A tryptophan sits in a loop just after a pair of serines at this binding site, with several loop leucines and acidic side chains around it. The target is a DUF2958 family protein from Halanaerobium, possibly a single domain of it, and the binder is an antibody Fv, numbered sequentially along VH and VL. All structures and binding effects described here are predicted by computation, not measured.

Target sequence: MKLLTKEIEKKLPAIEEAKNSENCIVQVKYFHPLSSWTWYVAGYTDDHFWGLVDGDFLETGLISLEELKSVKLLGLGVERDLHFEPKPMSEVRKEIQKTRR

Starting Fv: VH: EVKLVESGGGLVQPGGSRKLSCAASGFTFSSILMAWVRQAPGKGPEWVAFILPDENDKYYADTVTGRFTISRENAKNTLYLEMSSLRSEDTAMYYCARILYSSIRGDYDSYWGQGTSVTVSS VL: DVVMTQTPLSLPVSLGDQASISCRSSQSPVGRYDIPVYHWYLQKPGQSPKLLIYKISNRASGVPDRFSGSGSGTDFTLKISRVEAEDLGVYFCSQIRGNAMTFGGGTKLEIK

Each variant is compared with the parent sequence, the best design up to that point.

## Variant 1

Mutating VH serine 103 to asparagine, VL lysine 55 to arginine and VL isoleucine 96 to glutamate leaves predicted binding about unchanged. VH Asn103 adds a hydrogen bond to target Glu79. However, VL Arg55 drops the lysine's bond to the target Ser35 backbone, and VL Glu96 touches target Leu74 but no longer Leu73. These effects may cancel, and the parent stays.

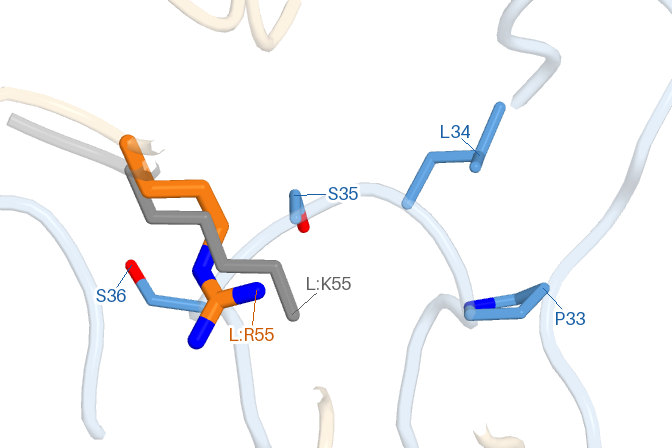
VL lysine 55 to arginine beside target Pro33 to Ser36, with the old side chain gray, the new one orange and the target blue. Each close-up shows one of several predicted models, with close polar atoms joined by dashes; the text counts only contacts that most of the models share.

## Variant 2

VH leucine 52 to histidine, VH serine 103 to tyrosine and VL valine 37 to serine together give a predicted loss. The original residues rest against target Leu76, Phe31 and Leu34–Ser35, respectively. Replacing leucine and valine with polar groups may weaken this packing, but the variant has no reliable model to show it.

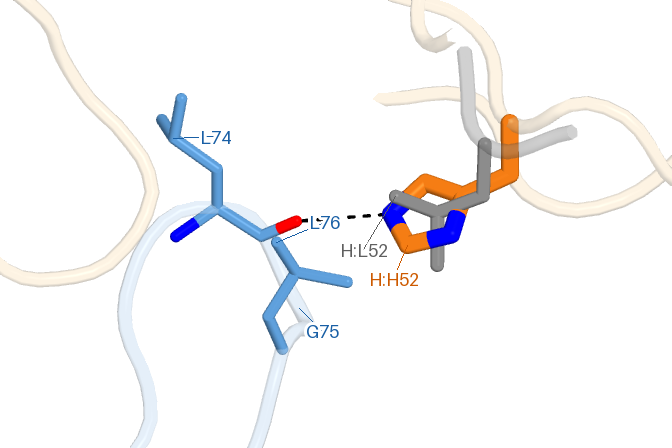
VH leucine 52 to histidine near target Leu74, Gly75 and Leu76.

## Variant 3

With VL glycine 98 to tyrosine alone, the Fv is predicted to bind much more weakly. This CDR-L3 glycine forms a main-chain hydrogen bond with target Leu74. A bulky ring may prevent so close an approach, although the new placement is uncertain.

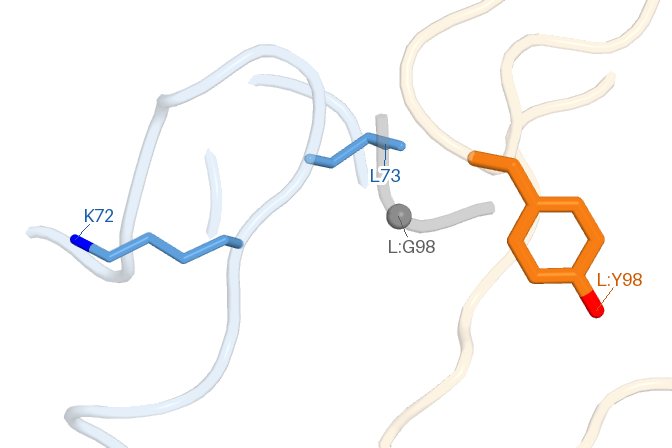
VL glycine 98 to tyrosine near target Lys72 and Leu73.

## Variant 4

VL valine 37 to aspartate scores far below the parent, and no dependable complex emerges. The CDR-L1 valine lies against target Leu34 and Ser35, where a carboxylate would probably shed water without finding a compensating charge.

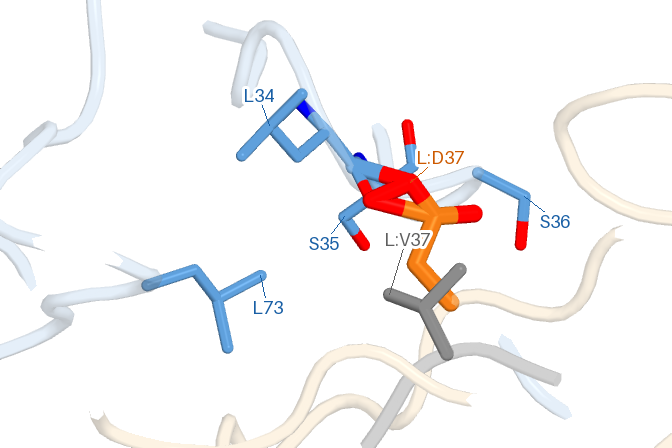
VL valine 37 to aspartate near target Leu34, Ser35, Ser36 and Leu73.

## Variant 5

Combining VH tyrosine 108 to phenylalanine, VL valine 37 to proline and VL lysine 55 to serine brings a predicted loss. All three original residues meet the target's Leu34–Ser36 stretch. Serine may be too short to reach the backbone that VL Lys55 binds, but without a trustworthy structure the cause remains open.

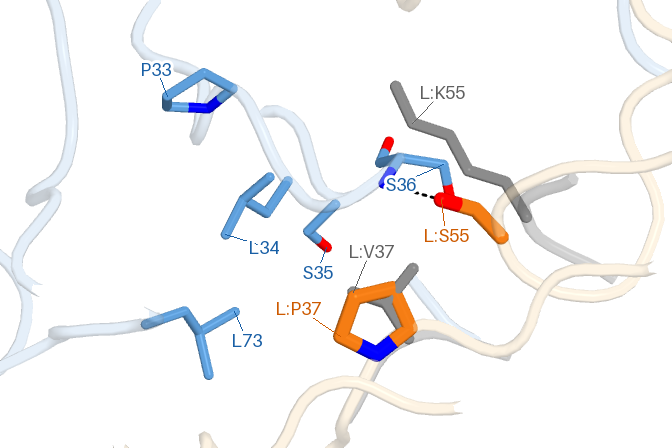
VL lysine 55 to serine and valine 37 to proline near target Pro33 to Ser36 and Leu73.

## Variant 6

In CDR-H3, VH serine 103 to lysine, isoleucine 104 to glycine and glycine 106 to proline yield a predicted gain. None of the new residues holds a persistent contact, and packing from this loop against target Phe31, His83 and Leu34 is lost. Instead, VH Ser102 gains a main-chain hydrogen bond with target Pro33. Moving the flexible glycine and adding a rigid proline plausibly reshapes the loop. All three mutations are carried forward.

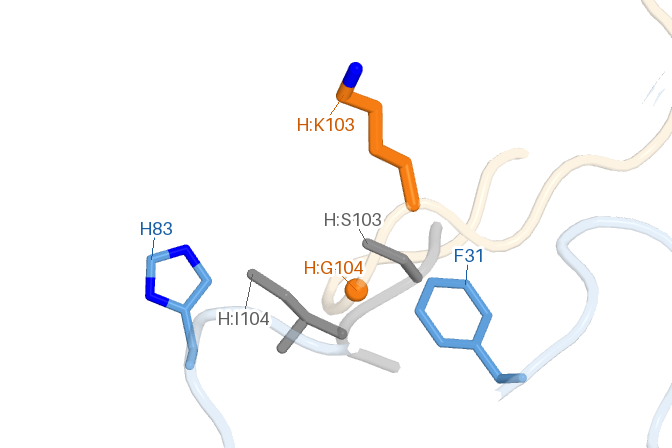
VH serine 103 to lysine and isoleucine 104 to glycine near target Phe31 and His83.

## Variant 7

VL proline 36 to serine scores above the parent and is retained. Neither residue steadily touches the target. The new contacts arise in CDR-H3, where VH Lys103 hydrogen-bonds to target Thr38 and VH Arg105 forms a salt bridge with target Glu79. The effect appears indirect, perhaps through a less constrained CDR-L1.

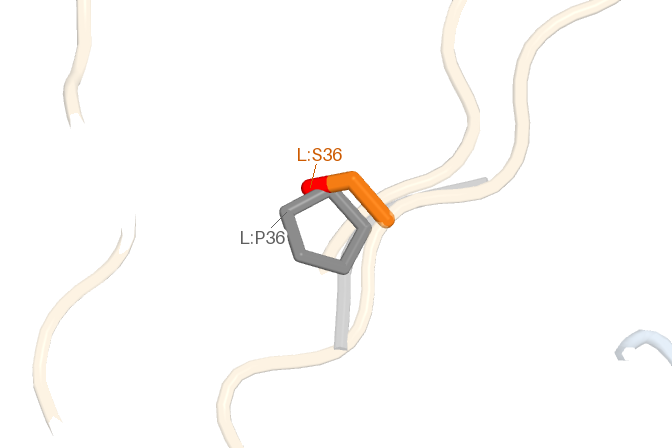
VL proline 36 to serine, with no target residue close enough to draw.

## Variant 8

A variant with VL proline 29 to serine, aspartate 34 to serine and glycine 98 to tyrosine shows a large predicted loss. Neither serine engages the target, and VL Tyr98 trades the main-chain bond with target Leu74 for a glancing contact with Leu73. The Fv shifts and loses its CDR-H3 bonds to target Pro33 and Thr38, apparently without compensation.

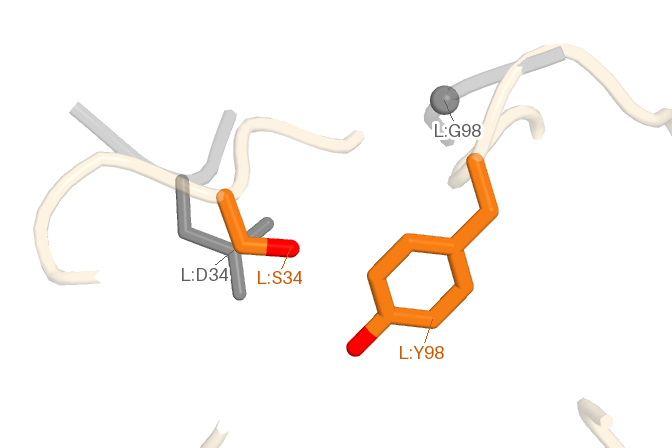
VL glycine 98 to tyrosine and aspartate 34 to serine, with the old binder overlaid on the new pose and no target residue near enough to draw.

## Variant 9

VH isoleucine 99 to tryptophan, VL tyrosine 33 to asparagine and VL glycine 98 to leucine together score far below the parent. VL Tyr33 had packed against target Trp37, Trp39, Glu67 and Val71 and hydrogen-bonded to Trp39, whereas the small asparagine reaches only Val71. VH Trp99 finds no stable partner, VL Leu98 loses the bond to target Leu74, and the Fv moves. Removing the aromatic ring is a plausible contributor.

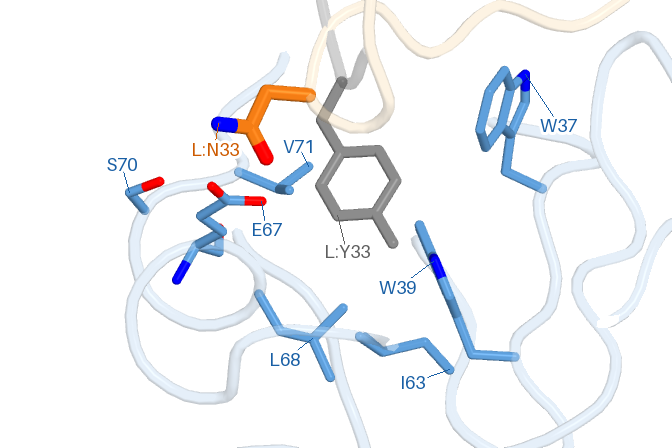
VL tyrosine 33 to asparagine near target Trp37, Trp39, Glu67 and Val71.

## Variant 10

VH arginine 105 to aspartate makes little predicted difference, and the parent is kept. The salt bridge to target Glu79 and the packing on Phe31 disappear, leaving the aspartate only brushing His83. Tolerance of a charge reversal suggests that this ion pair contributes little.

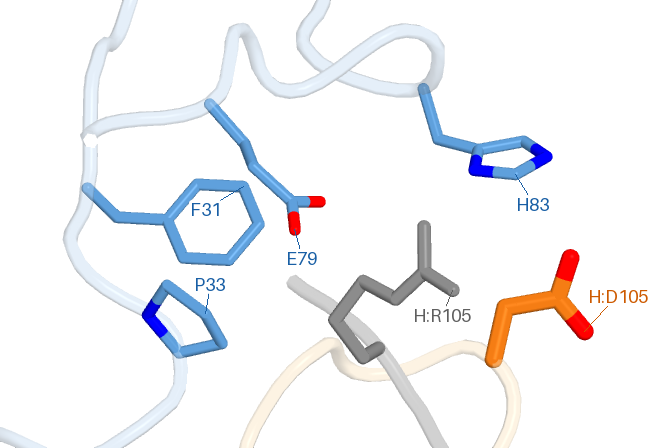
VH arginine 105 to aspartate near target Phe31, Pro33, Glu79 and His83.

## Variant 11

With VL proline 29 to serine, valine 37 to threonine and glycine 98 to tyrosine, the Fv is predicted to bind more tightly. It settles into a different position, where VL Ser29 packs against target Trp37 and hydrogen-bonds to Asp56. VL Thr37 keeps valine's branched shape and its contact with target Ser35, while adding hydrogen bonds to target Ser36. VL Tyr98 only grazes target Leu73, but VH Tyr59 now binds the target Gly75 backbone.

Variant 8 shares Ser29 and Tyr98, so the difference lies in gaining Thr37, keeping VL Asp34, or both. All three mutations enter the parent sequence.

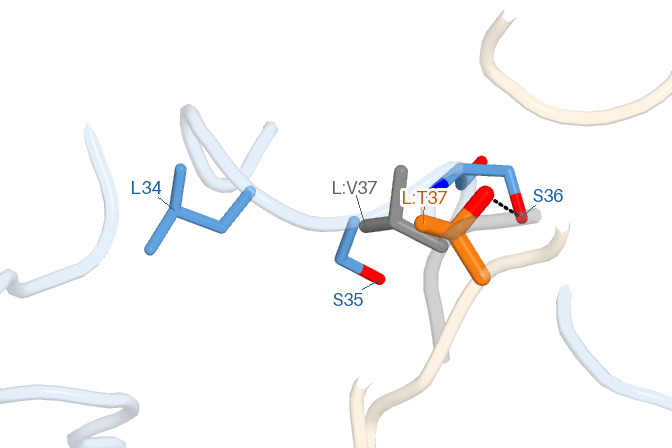
VL valine 37 to threonine near target Leu34, Ser35 and Ser36, with the old binder overlaid on the new pose.

## Variant 12

VH tyrosine 108 to phenylalanine, VL threonine 37 to valine and VL lysine 55 to proline produce a large predicted loss. VH Phe108 leaves target Leu34, and the Fv shifts. Both VL replacements still pack against the serine loop, but their hydrogen bonds vanish: those of Thr37 to target Ser36, and those of Lys55 to the target Pro33 and Ser35 backbone. Packing alone seems a poor substitute in this arrangement.

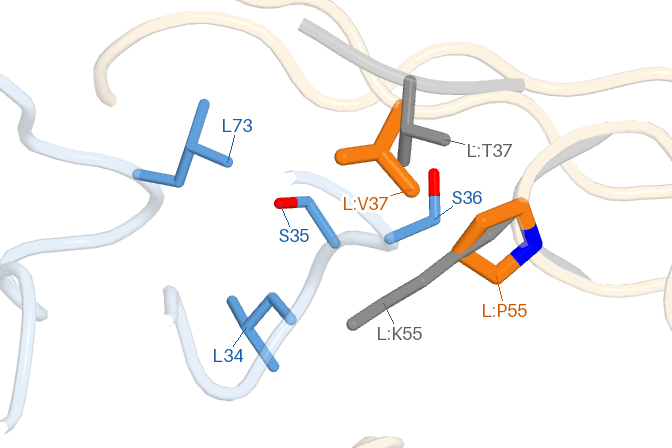
VL lysine 55 to proline and threonine 37 to valine near target Leu34 to Ser36 and Leu73, with the old binder overlaid on the new pose.

## Variant 13

Reverting VL tyrosine 98 to glycine scores far below the parent. The main-chain bond with target Leu74 returns, but VH Tyr59 loses target Leu74 and Gly75, and VL Ser29 leaves target Trp37. The tyrosine's own slight contact cannot explain this. It probably favors a binding arrangement that pays off only with suitable CDR-L1 residues, which would also account for its cost in variant 3.

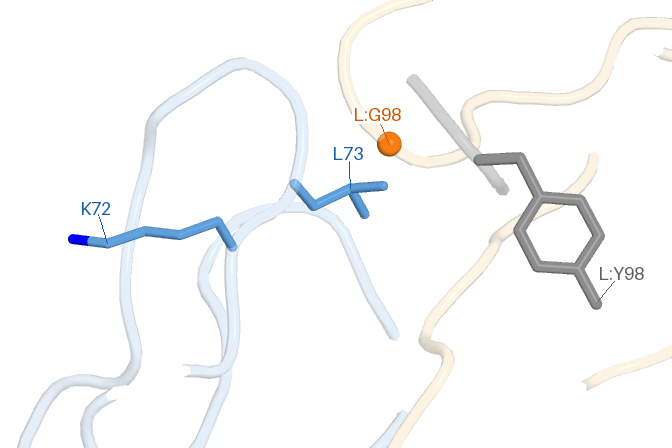
VL tyrosine 98 to glycine near target Lys72 and Leu73.

## Variant 14

After VH glycine 104 to alanine, the Fv is predicted to bind far more weakly. In the parent, the glycine's backbone hydrogen-bonds to target Glu79 and Leu82. Alanine packs against target Phe31 instead, the Fv moves, and VH Tyr101 loses target Pro33 and Leu76. Even a methyl group seems to obstruct the close backbone fit.

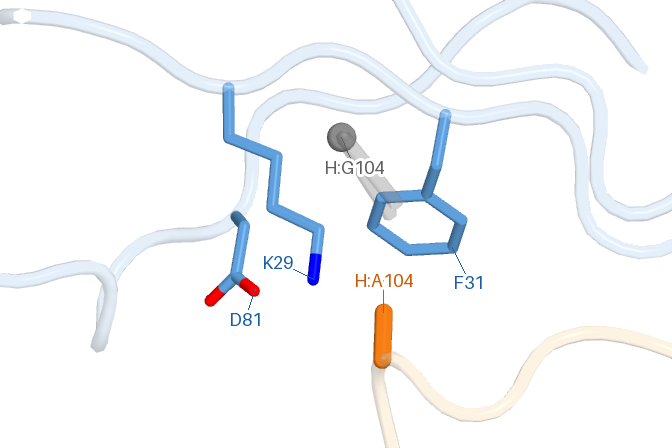
VH glycine 104 to alanine near target Lys29, Phe31 and Asp81, with the old binder overlaid on the new pose.

## Variant 15

A large predicted loss follows VH leucine 52 to histidine, VH tyrosine 101 to phenylalanine and VL alanine 100 to serine. The parent residues meet target Gly75, Pro33 and Leu76, and (lightly) Leu74, respectively. No credible pose is obtained. The histidine also appears in variant 2 and may suit this nonpolar loop poorly, but it is never tested alone.

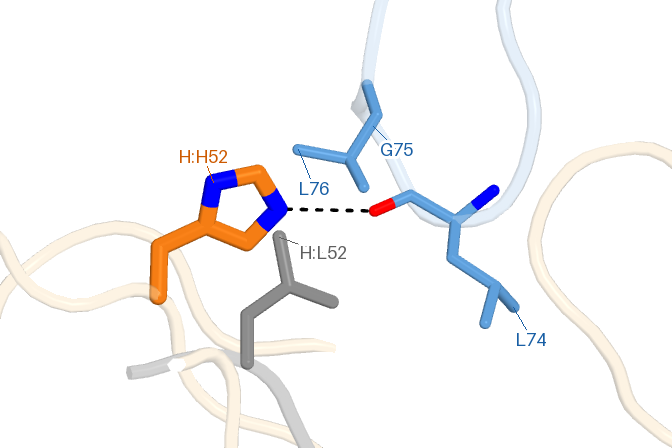
VH leucine 52 to histidine near target Leu74, Gly75 and Leu76.

## Variant 16

VH tyrosine 59 to isoleucine, VL tyrosine 33 to asparagine and VL asparagine 99 to serine jointly score far below the parent. The original residues hydrogen-bond to the target backbone at Gly75, Ser64 and Leu74, respectively, and VL Tyr33 also covers target Glu67, Leu68 and Val71. The shorter replacements probably cannot reach these partners, although the complex is too uncertain to confirm this.

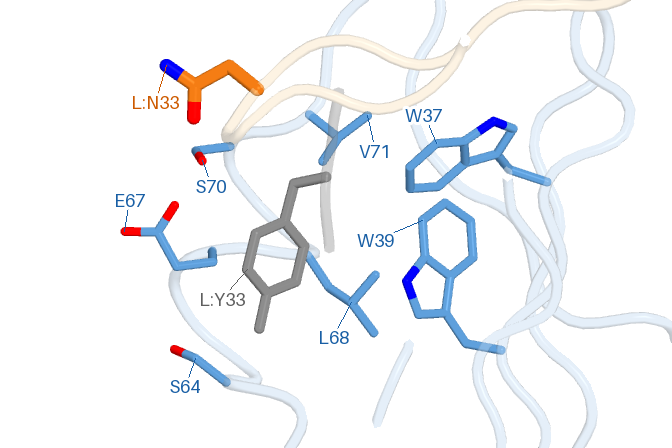
VL tyrosine 33 to asparagine near target Trp37, Trp39, Ser64, Glu67, Leu68 and Val71, with the variant overlaid on the earlier pose.

## Final design and target preferences

Variant 11 is the best overall, with a confidently modelled interface and a large predicted gain over the start. It carries VH Lys103, Gly104 and Pro106, and VL Ser29, Ser36, Thr37 and Tyr98.

Final Fv: VH: EVKLVESGGGLVQPGGSRKLSCAASGFTFSSILMAWVRQAPGKGPEWVAFILPDENDKYYADTVTGRFTISRENAKNTLYLEMSSLRSEDTAMYYCARILYSKGRPDYDSYWGQGTSVTVSS VL: DVVMTQTPLSLPVSLGDQASISCRSSQSSVGRYDISTYHWYLQKPGQSPKLLIYKISNRASGVPDRFSGSGSGTDFTLKISRVEAEDLGVYFCSQIRYNAMTFGGGTKLEIK

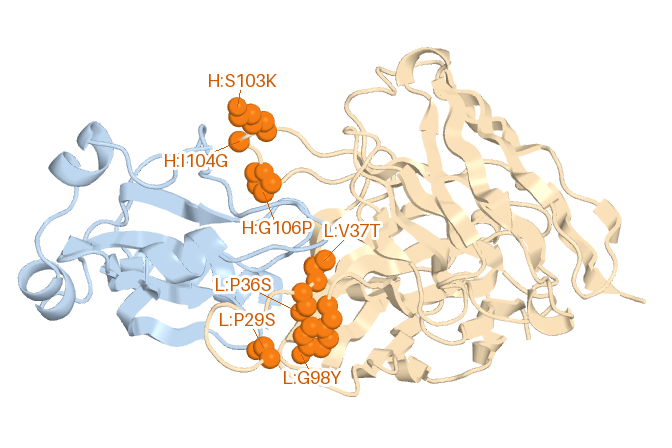
The final complex, with the target pale blue, the Fv pale orange and the mutated side chains as orange spheres.

The predictions favor hydrogen bonds to the target's exposed loop backbone, supported by nonpolar packing. Target Pro33–Ser36 suits threonine at VL 37, lysine at VL 55 and serine at VL 36, whose backbone binds this loop in the final model. Target Asp56 takes a small polar partner, VL Ser29. The surface around target Trp37, Trp39, Leu68 and Val71 suits the larger VL Ile35 and Tyr33. Target Leu73–Leu76 is covered by VH Phe50, Leu52 and Tyr101 and VL Ile96, with VH Tyr59 and VL Asn99 binding its backbone. Several of these preferences rest only on contacts or combined mutations.

The clearest evidence favors glycine at VH 104 and tyrosine at VL 98, the latter only alongside the final CDR-L1. The predictions argue against aspartate at VL 37, even a small side chain at VH 104, and shortening the residues that reach the target backbone. A salt bridge to target Glu79 appears dispensable.